# Reshaping a nanobody against a CheW-like domain

The target, a CheW-like domain-containing protein from Oscillibacter: MNMIDDGTSARAGLEEEVEQYLVFRCDALRIGVRVDCVVEALINQVVTPLPMLPDYVCGIINLRGEVVPVVSIRLRLGKPSADEQSIIVLNVNGTQLGILVDRVDQMVKLPRSSILPMPATNSQKLMCGMSSLPDGGTMLELDSAVLLEH

The starting binder, a nanobody of 126 residues: EVQLVESGGGLVQAGDSLRLSCTASGREGFIFAMAWFRQAPGKEREFVSVIDLLKDRTDYADSVRGRFSISADSAKNTVYLQMNSLKPEDTAVYYCAVALRSLTRGPGDPDEYDHWGQGTQVTVSS

Folding the sequences together gives this model.
Amino acid sequence: MNMIDDGTSARAGLEEEVEQYLVFRCDALRIGVRVDCVVEALINQVVTPLPMLPDYVCGIINLRGEVVPVVSIRLRLGKPSADEQSIIVLNVNGTQLGILVDRVDQMVKLPRSSILPMPATNSQKLMCGMSSLPDGGTMLELDSAVLLEH
Amino acid sequence: EVQLVESGGGLVQAGDSLRLSCTASGREGFIFAMAWFRQAPGKEREFVSVIDLLKDRTDYADSVRGRFSISADSAKNTVYLQMNSLKPEDTAVYYCAVALRSLTRGPGDPDEYDHWGQGTQVTVSS
């Protein structure tokens, strides 16, 4: 009955794929973005303001000759600005976008199956999923594509 | 302020192994990369190895590639350098360094790193 690795080979297909998330803070919220969307992380970067833009658009940065807009996650969620020090530069479908966040907390690997849809009562449009973190807290998954919408 | 404490240095014979560790403590941002540099007497500080925690990649100086191995335990804010097949020319003070932002100029540039340890001596006798 002991086939050639029959039990072990069959069980190898039961291993879950994991996704790696960069977890950052916005006030009390912990928000994750997939690491494969992250171009780089910056601290203490000076953002050049631009006139006549929504308040959540902080301005632009020059990233090695590329002009990259920066959006405040706090302001996009209707929270007051604070002493945000970190910018995460994302690649969203070929477009680079910086997000200003309170700080980067950690990097976690989560099973793909552990990301649950947002509750039906969710009024925020920026998040597309949620998951438990190893410490028992909750991570919200950022929908990066929504950040480009008007 | 971030403090880096190296340990595991010592006196060994050629062909021996040592494992260095470096633990980051204190107020810090997220550590995006951890590296080892070394400085032999009368020489400039040189790059040894890096682990880029964002990109999940490692790199090594040519002089140590295949003999040294870098790893990290992010939960403990600790980086390790496993040094195998040690040679007398590996004798140096080994420094740990961390970057609180992405590396952009290359891991061998000391200006990429925001904080440095005080160093641990490794001496390899023949």

The site consists mostly of strands and adjoining loops, chiefly the target's Val38 to Ile43 and Val104 to Met107. The nanobody meets it with Phe30 and Phe32 in CDR1, Leu54 and Lys55 in CDR2, and Arg101 and Ser102 in CDR3. Numbering is sequential along each chain and follows no antibody scheme.

All structures and binding effects here are computed, and none is measured. Each trial changes the binder and is compared with the reference, the best design up to that point.

## Trial 1: E28R and D56E

Neither Glu28 nor Asp56 holds a steady contact with the target. What happens when the first reverses its charge and the second grows longer?

Predicted affinity is far lower, and no reliable complex emerges. The original contacts do not explain this, and the starting design remains the reference.

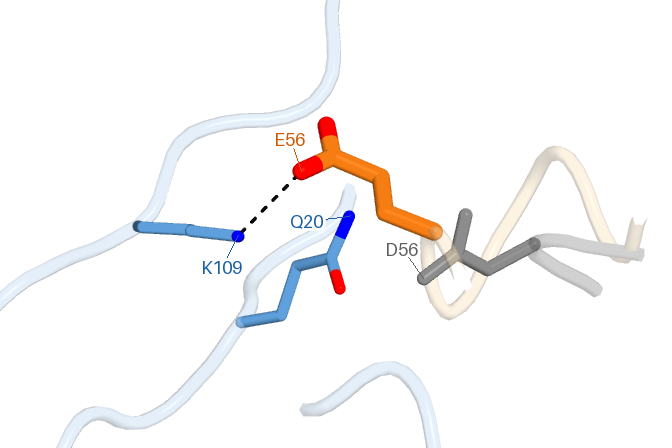
D56E near target Gln20 and Lys109, with the old side chain gray, the new one orange and target residues blue. Only one of the repeated predictions is pictured each time, with dashes for its possible hydrogen bonds; a bond that most other predictions lack is treated as absent in the text.

## Trial 2: F32L

Phe32 rests against the target's Ala41 and Val104. How does leucine, also hydrophobic, fare in its place?

Computed binding goes down. The nanobody sits differently, with Leu32 only grazing target residues Val38 to Ala41 and Met107. The broad ring probably fills this spot better than a smaller, branched side chain, and Phe32 stays.

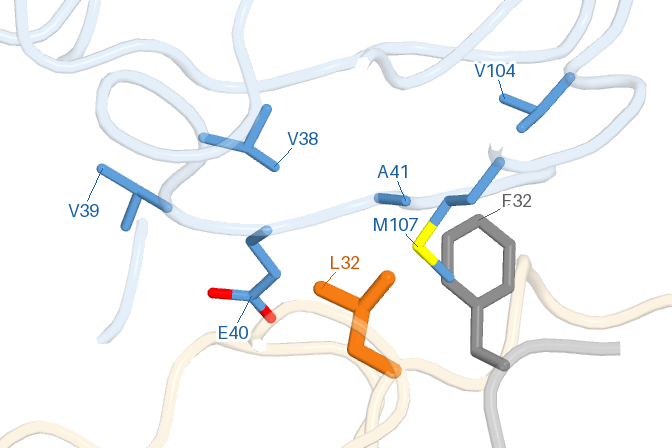
F32L with target Val38 to Ala41, Val104 and Met107.

## Trial 3: L100Q and S102Y

Leu100 brushes the target's Ile43. Ser102 lies against target Glu40 and hydrogen-bonds to the backbone of Ala41, partly through its own backbone. What do glutamine and tyrosine do here?

The pair is predicted to diminish binding sharply and is dropped. With no dependable structure, we can only suspect that tyrosine is too bulky where the backbones meet; Gln100 may also contribute.

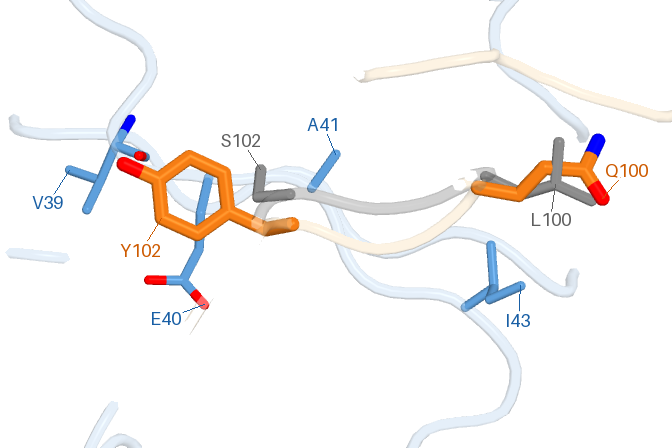
S102Y and L100Q, overlaid on the reference pose, near target Val39 to Ala41 and Ile43.

## Trial 4: D56E and R101S

Asp56 has no lasting partner, while Arg101 leans on the target's Ile43. What follows from lengthening one and shortening the other?

Predicted affinity is higher, and this becomes the reference. Glu56 forms a salt bridge with target Lys109, hydrogen-bonds to Gln20 and touches Met107. Ser101 nestles against target Leu42 and Ile43.

Glutamate's extra carbon plausibly brings the charge within reach of the lysine, though either change could supply the gain. Since D56E also appears in trial 1, that loss may stem from E28R or from keeping Arg101.

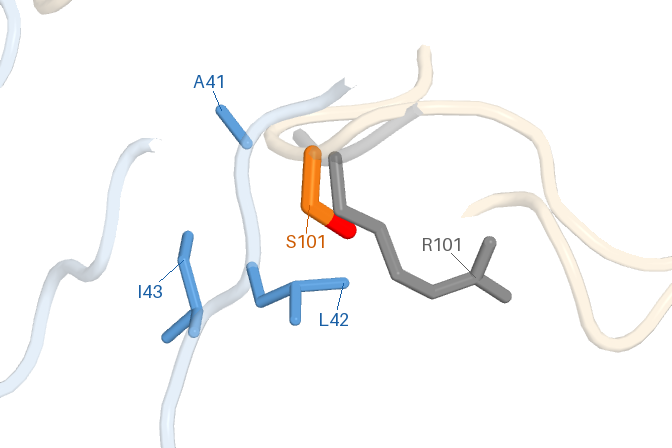
R101S beside target Ala41, Leu42 and Ile43.

## Trial 5: R27E, F30L, F32L and E56H

Arg27 has no steady contact. Phe30 now covers target Leu22, Val104, Gln106 and Met107, and pairs its backbone with Val104. Phe32 meets target Ala41 and Val104, and Glu56 holds its salt bridge. How does replacing all four turn out?

The variant is expected to be a much weaker binder, has no trustworthy placement, and is set aside. Losing both rings and the acid offers several possible causes, and F32L is already unfavorable alone.

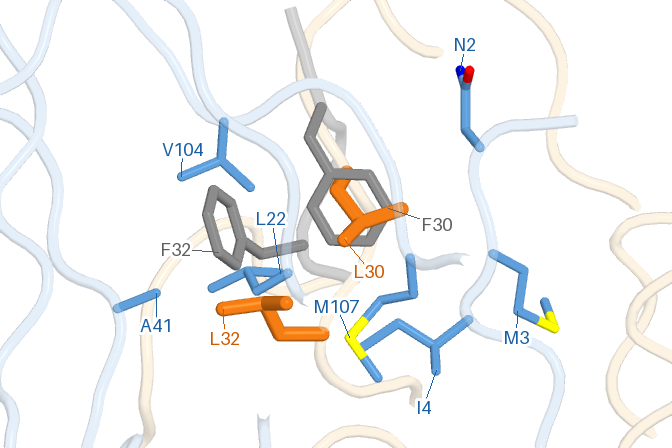
F30L and F32L with target residues including Leu22, Ala41, Val104 and Met107.

## Trial 6: L53D, L54M, L100W and S102K

Leu53 skims the target's Met107, Leu54 contacts its Leu22, and Leu100 has no stable partner. Ser102 is bonded to the target backbone at Ala41. What comes of adding an acid, a methionine, a large ring and a base?

Computed binding drops steeply, leaving the arrangement uncertain and the reference unchanged. Lysine may crowd the backbone pairing, but four simultaneous changes cannot be disentangled.

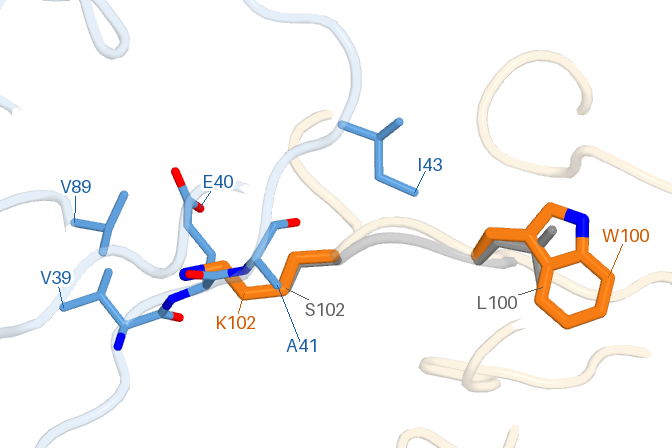
S102K and L100W, overlaid on the reference pose, near target Val39 to Ala41, Ile43 and Val89.

## Trial 7: F30Y

Phe30 lies across the target's Leu22, Val104, Gln106 and Met107. What does a hydroxyl on its ring do?

The change is predicted to be harmless, with no clear gain. Tyr30 keeps those contacts and the backbone bond to target Val104, although binder Leu54 loses touch with target Leu22. The shared ring seems to do the work, and the reference keeps phenylalanine.

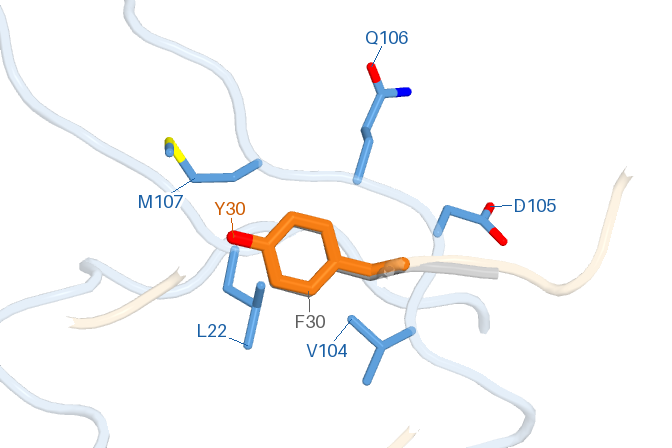
F30Y with target Leu22 and Val104 to Met107.

## Trial 8: L100M and S102V

Leu100 makes no steady contact, whereas Ser102 fits against the target's Glu40 and Ala41. How do methionine and a compact valine compare?

Predicted affinity is much lower, with no credible bound arrangement, so neither is kept. Valine is branched and lacks a hydroxyl, which may suit a polar backbone edge poorly. The methionine's share is unknown.

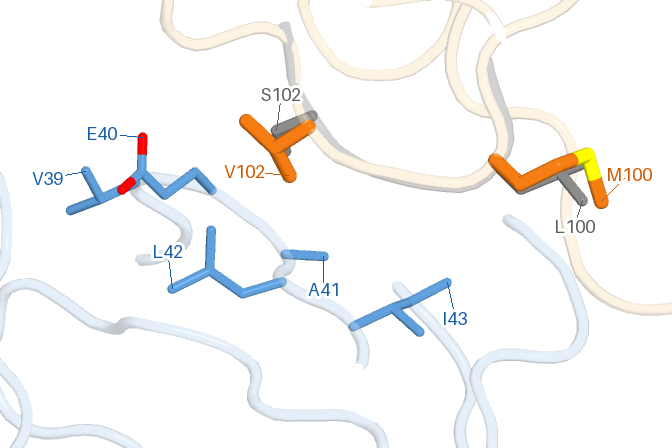
S102V and L100M, overlaid on the reference pose, beside target Val39 to Ile43.

## Trial 9: K55D

Lys55 hydrogen-bonds to the backbone of the target's Val38. What if a short acid takes its place?

This single change is predicted to be very harmful, and the complex can no longer be modelled reliably. Lysine can donate a hydrogen bond to a backbone carbonyl, while charged aspartate cannot and has less reach. That probably explains the loss, and the reference stands.

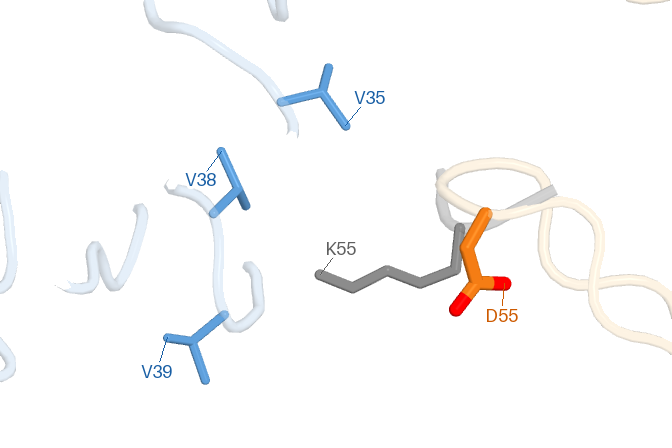
K55D near target Val35, Val38 and Val39.

## Trial 10: E28I and F32Y

Glu28 now just reaches the target's Arg103, and Phe32 sits on its Ala41 and Val104. What do isoleucine and tyrosine bring?

Computed binding goes down a long way, and both are discarded. Ile28 finds no steady partner, and Tyr32 keeps target Ala41 but loses Val104. Binder Phe30 also loses its backbone bond, and Leu54 its contact with target Leu22. A hydroxyl may fit this nonpolar spot badly, though Ile28 could equally disturb the loop.

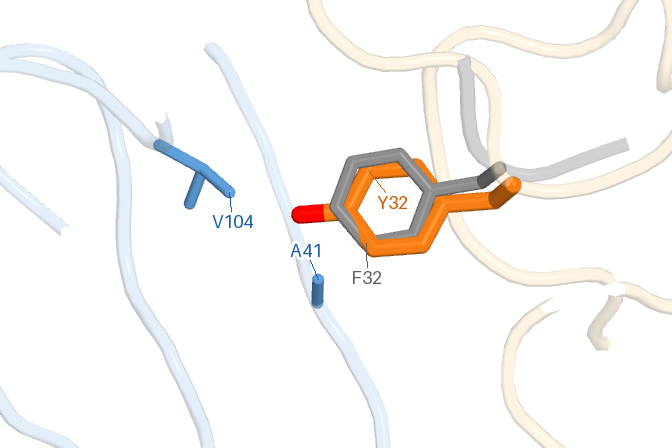
F32Y beside target Ala41 and Val104.

## Trial 11: E28Y and T104E

Glu28 grazes the target's Arg103, while binder Thr104 lightly meets target Glu40, Leu42 and Arg64. How do a ring and an acid fare at these margins?

Together they are predicted to diminish binding greatly, giving no settled structure, and are left behind. Target Glu40 could repel the new acid, but Arg64 could attract it, so the contacts offer no clear explanation.

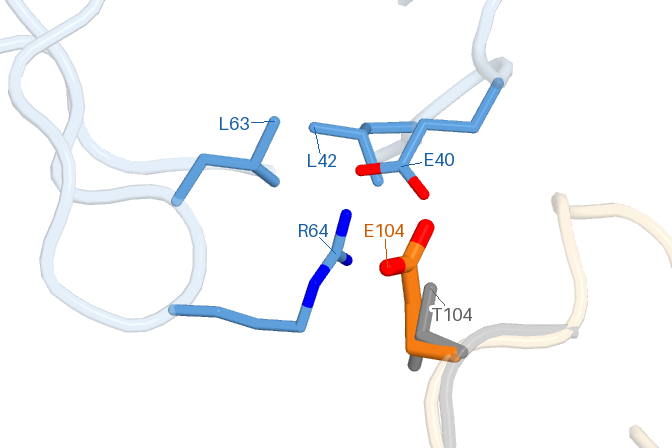
T104E, overlaid on the reference pose, among target Glu40, Leu42, Leu63 and Arg64.

## Trial 12: K55R, S101N, T104R and R105P

Lys55 bonds to the target backbone at Val38, and Ser101 touches target Leu42 and Ile43. Thr104 has only glancing contacts, and Arg105 has no steady ones. What is the net effect of changing all four?

The set is predicted to boost binding and becomes the reference. Arg55 hydrogen-bonds to the target backbone at both Val38 and Val39. Asn101 touches target Leu42 and bonds to the backbone of Ile43. Arg104 lies against target Arg64 despite their like charges, and Pro105 has no lasting contact.

The pose shifts: binder Leu54 trades target Leu22 for Met107, and Phe30 loses Leu22 and its backbone bond. The new hydrogen bonds may outweigh these losses, but no single change can claim the credit.

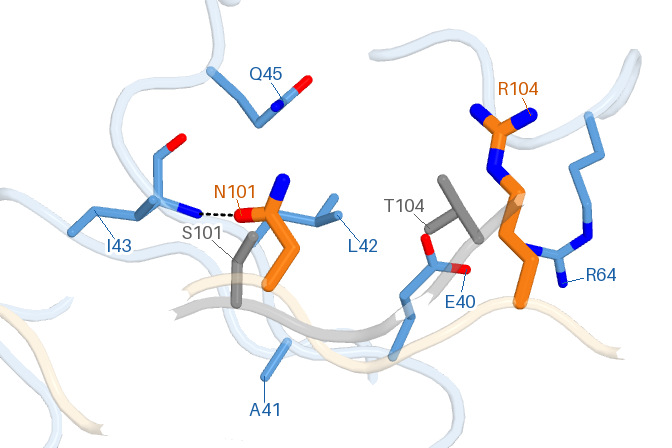
S101N and T104R with target Glu40 to Ile43, Gln45 and Arg64.

## Trial 13: F30Y, L100F, N101Y and S102R

Phe30 contacts target Val104, Gln106 and Met107, and Leu100 brushes target Ile43. Asn101 and Ser102 bond to the target backbone. What happens when all four grow?

Predicted affinity is far lower, no convincing complex forms, and the reference holds. F30Y makes little difference in trial 7, so crowding in CDR3 is the likelier cause.

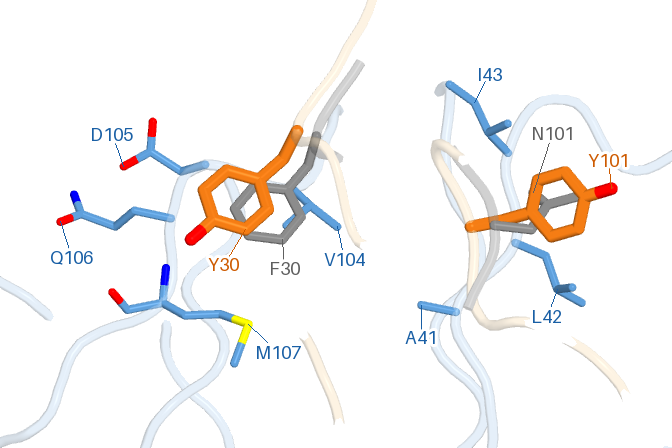
F30Y and N101Y, overlaid on the reference pose, with target Ala41 to Ile43 and Val104 to Met107.

## Trial 14: L54N

Leu54 now sits against the target's Val35 and Met107. How does asparagine, similar in size but polar, compare?

Computed binding falls sharply and the placement becomes unreliable, so leucine stays. An amide beside these nonpolar side chains would probably give up water without finding hydrogen-bond partners in return.

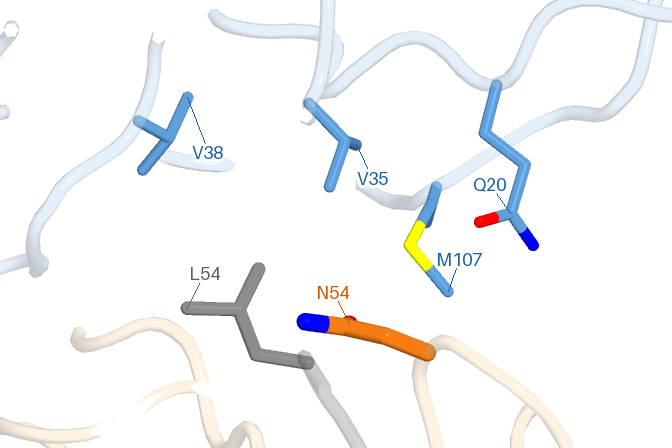
L54N among target Gln20, Val35, Val38 and Met107.

## Trial 15: E28G

Glu28 has no steady target contact in the current reference. What does removing its side chain do?

The change is predicted to be helpful and joins the reference. Gly28 makes only faint contact with target Ile43, too little to explain the gain. Glycine may let CDR1 bend more comfortably, which would fit the losses in trials carrying arginine, isoleucine or tyrosine here, although each includes another change.

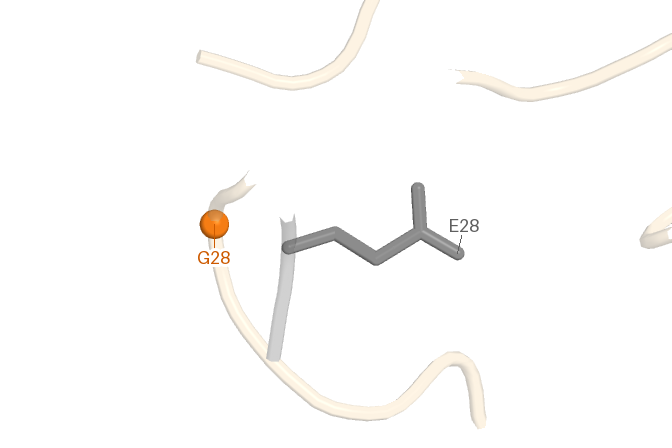
E28G, with no target residue close enough to be drawn.

## Trial 16: R57K and S102D

Arg57 has no stable partner, and Ser102 still adjoins the target's Glu40 and Ala41. What follows from swapping one base for another and giving position 102 a charge?

The result is expected to be a far weaker binder, with no well-defined pose, and is not kept. Aspartate would put negative charge beside target Glu40 and the backbone carbonyls, making it the more plausible cause.

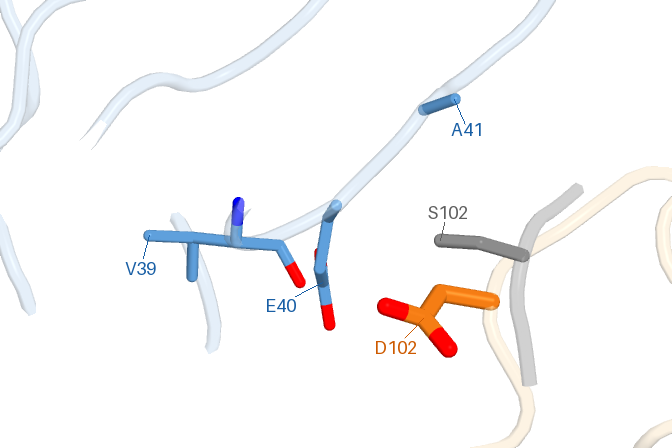
S102D, overlaid on the reference pose, beside target Val39, Glu40 and Ala41.

## Trial 17: S102L

Ser102 touches target Glu40 and hydrogen-bonds to the backbone of Ala41. What does leucine do as the only change?

Predicted affinity is much lower, without a dependable complex, and serine stays. This trial isolates the position. Together with the earlier variants, it suggests that a small side chain with a hydroxyl suits the close approach of the backbones.

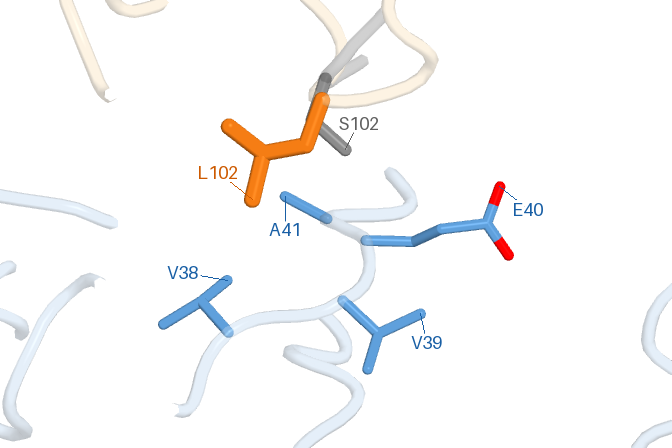
S102L beside target Val38 to Ala41.

## Trial 18: E56L and L100V

Glu56 retains its salt bridge to the target's Lys109, and Leu100 skims target Ile43. How do leucine and valine fare?

The pair is predicted to be strongly harmful and is dropped, with no reliable structure to inspect. Leucine cannot form the salt bridge, a likely cost, though valine might also alter the shape of CDR3.

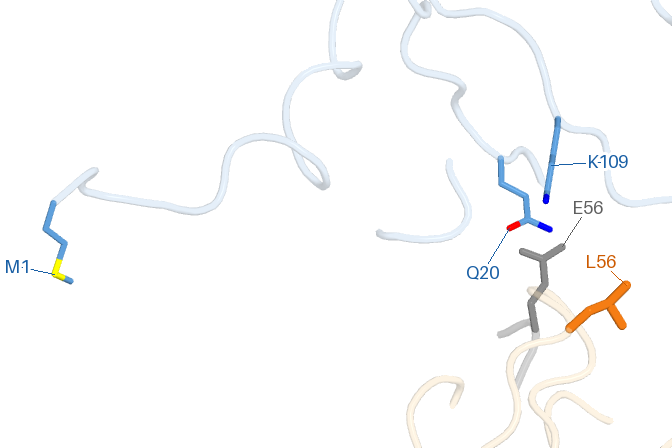
E56L near target Met1, Gln20 and Lys109.

## The final design

The best design comes from trial 15 and carries E28G, K55R, D56E, R101N (by way of serine), T104R and R105P. Its predicted affinity is far higher than the starting design's, and its interface is modelled with confidence.

Its sequence: EVQLVESGGGLVQAGDSLRLSCTASGRGGFIFAMAWFRQAPGKEREFVSVIDLLRERTDYADSVRGRFSISADSAKNTVYLQMNSLKPEDTAVYYCAVALNSLRPGPGDPDEYDHWGQGTQVTVSS

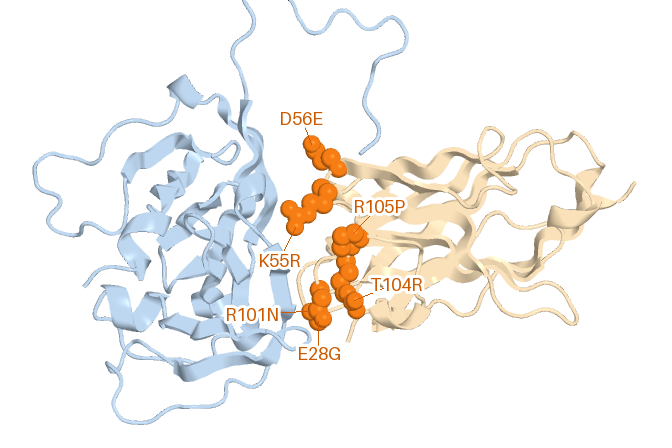
The final complex, with the target pale blue, the binder pale orange and side chains that differ from the start as orange spheres.

## What this target wants from a binder

The predictions favor hydrophobic contact combined with hydrogen bonds to the target's backbone. Binder Phe30 covers target Val104 to Met107, and tyrosine serves about as well in the one direct comparison. Phe32 meets target Leu22, Ala41 and Val104, while Leu54 supplies a nonpolar side chain for target Val35 and Met107.

Along the backbone, they favor a long hydrogen-bond donor at binder position 55, where arginine reaches target Val35, Val38 and Val39. Serine at 102 pairs with target Ala41, and asparagine at 101 bonds to Ile43. Glutamate at 56 complements target Lys109, and glycine is preferred at 28. The individual worth of Arg55, Glu56, Asn101, Arg104 and Pro105 remains uncertain, because each arrives with other changes.

The clearest things to avoid, by these predictions, are leucine at binder positions 32 or 102, asparagine at 54 and aspartate at 55. Every other replacement of Ser102, and every replacement of Leu100 or Glu56, also belongs to a design with much lower computed binding, though always in combination.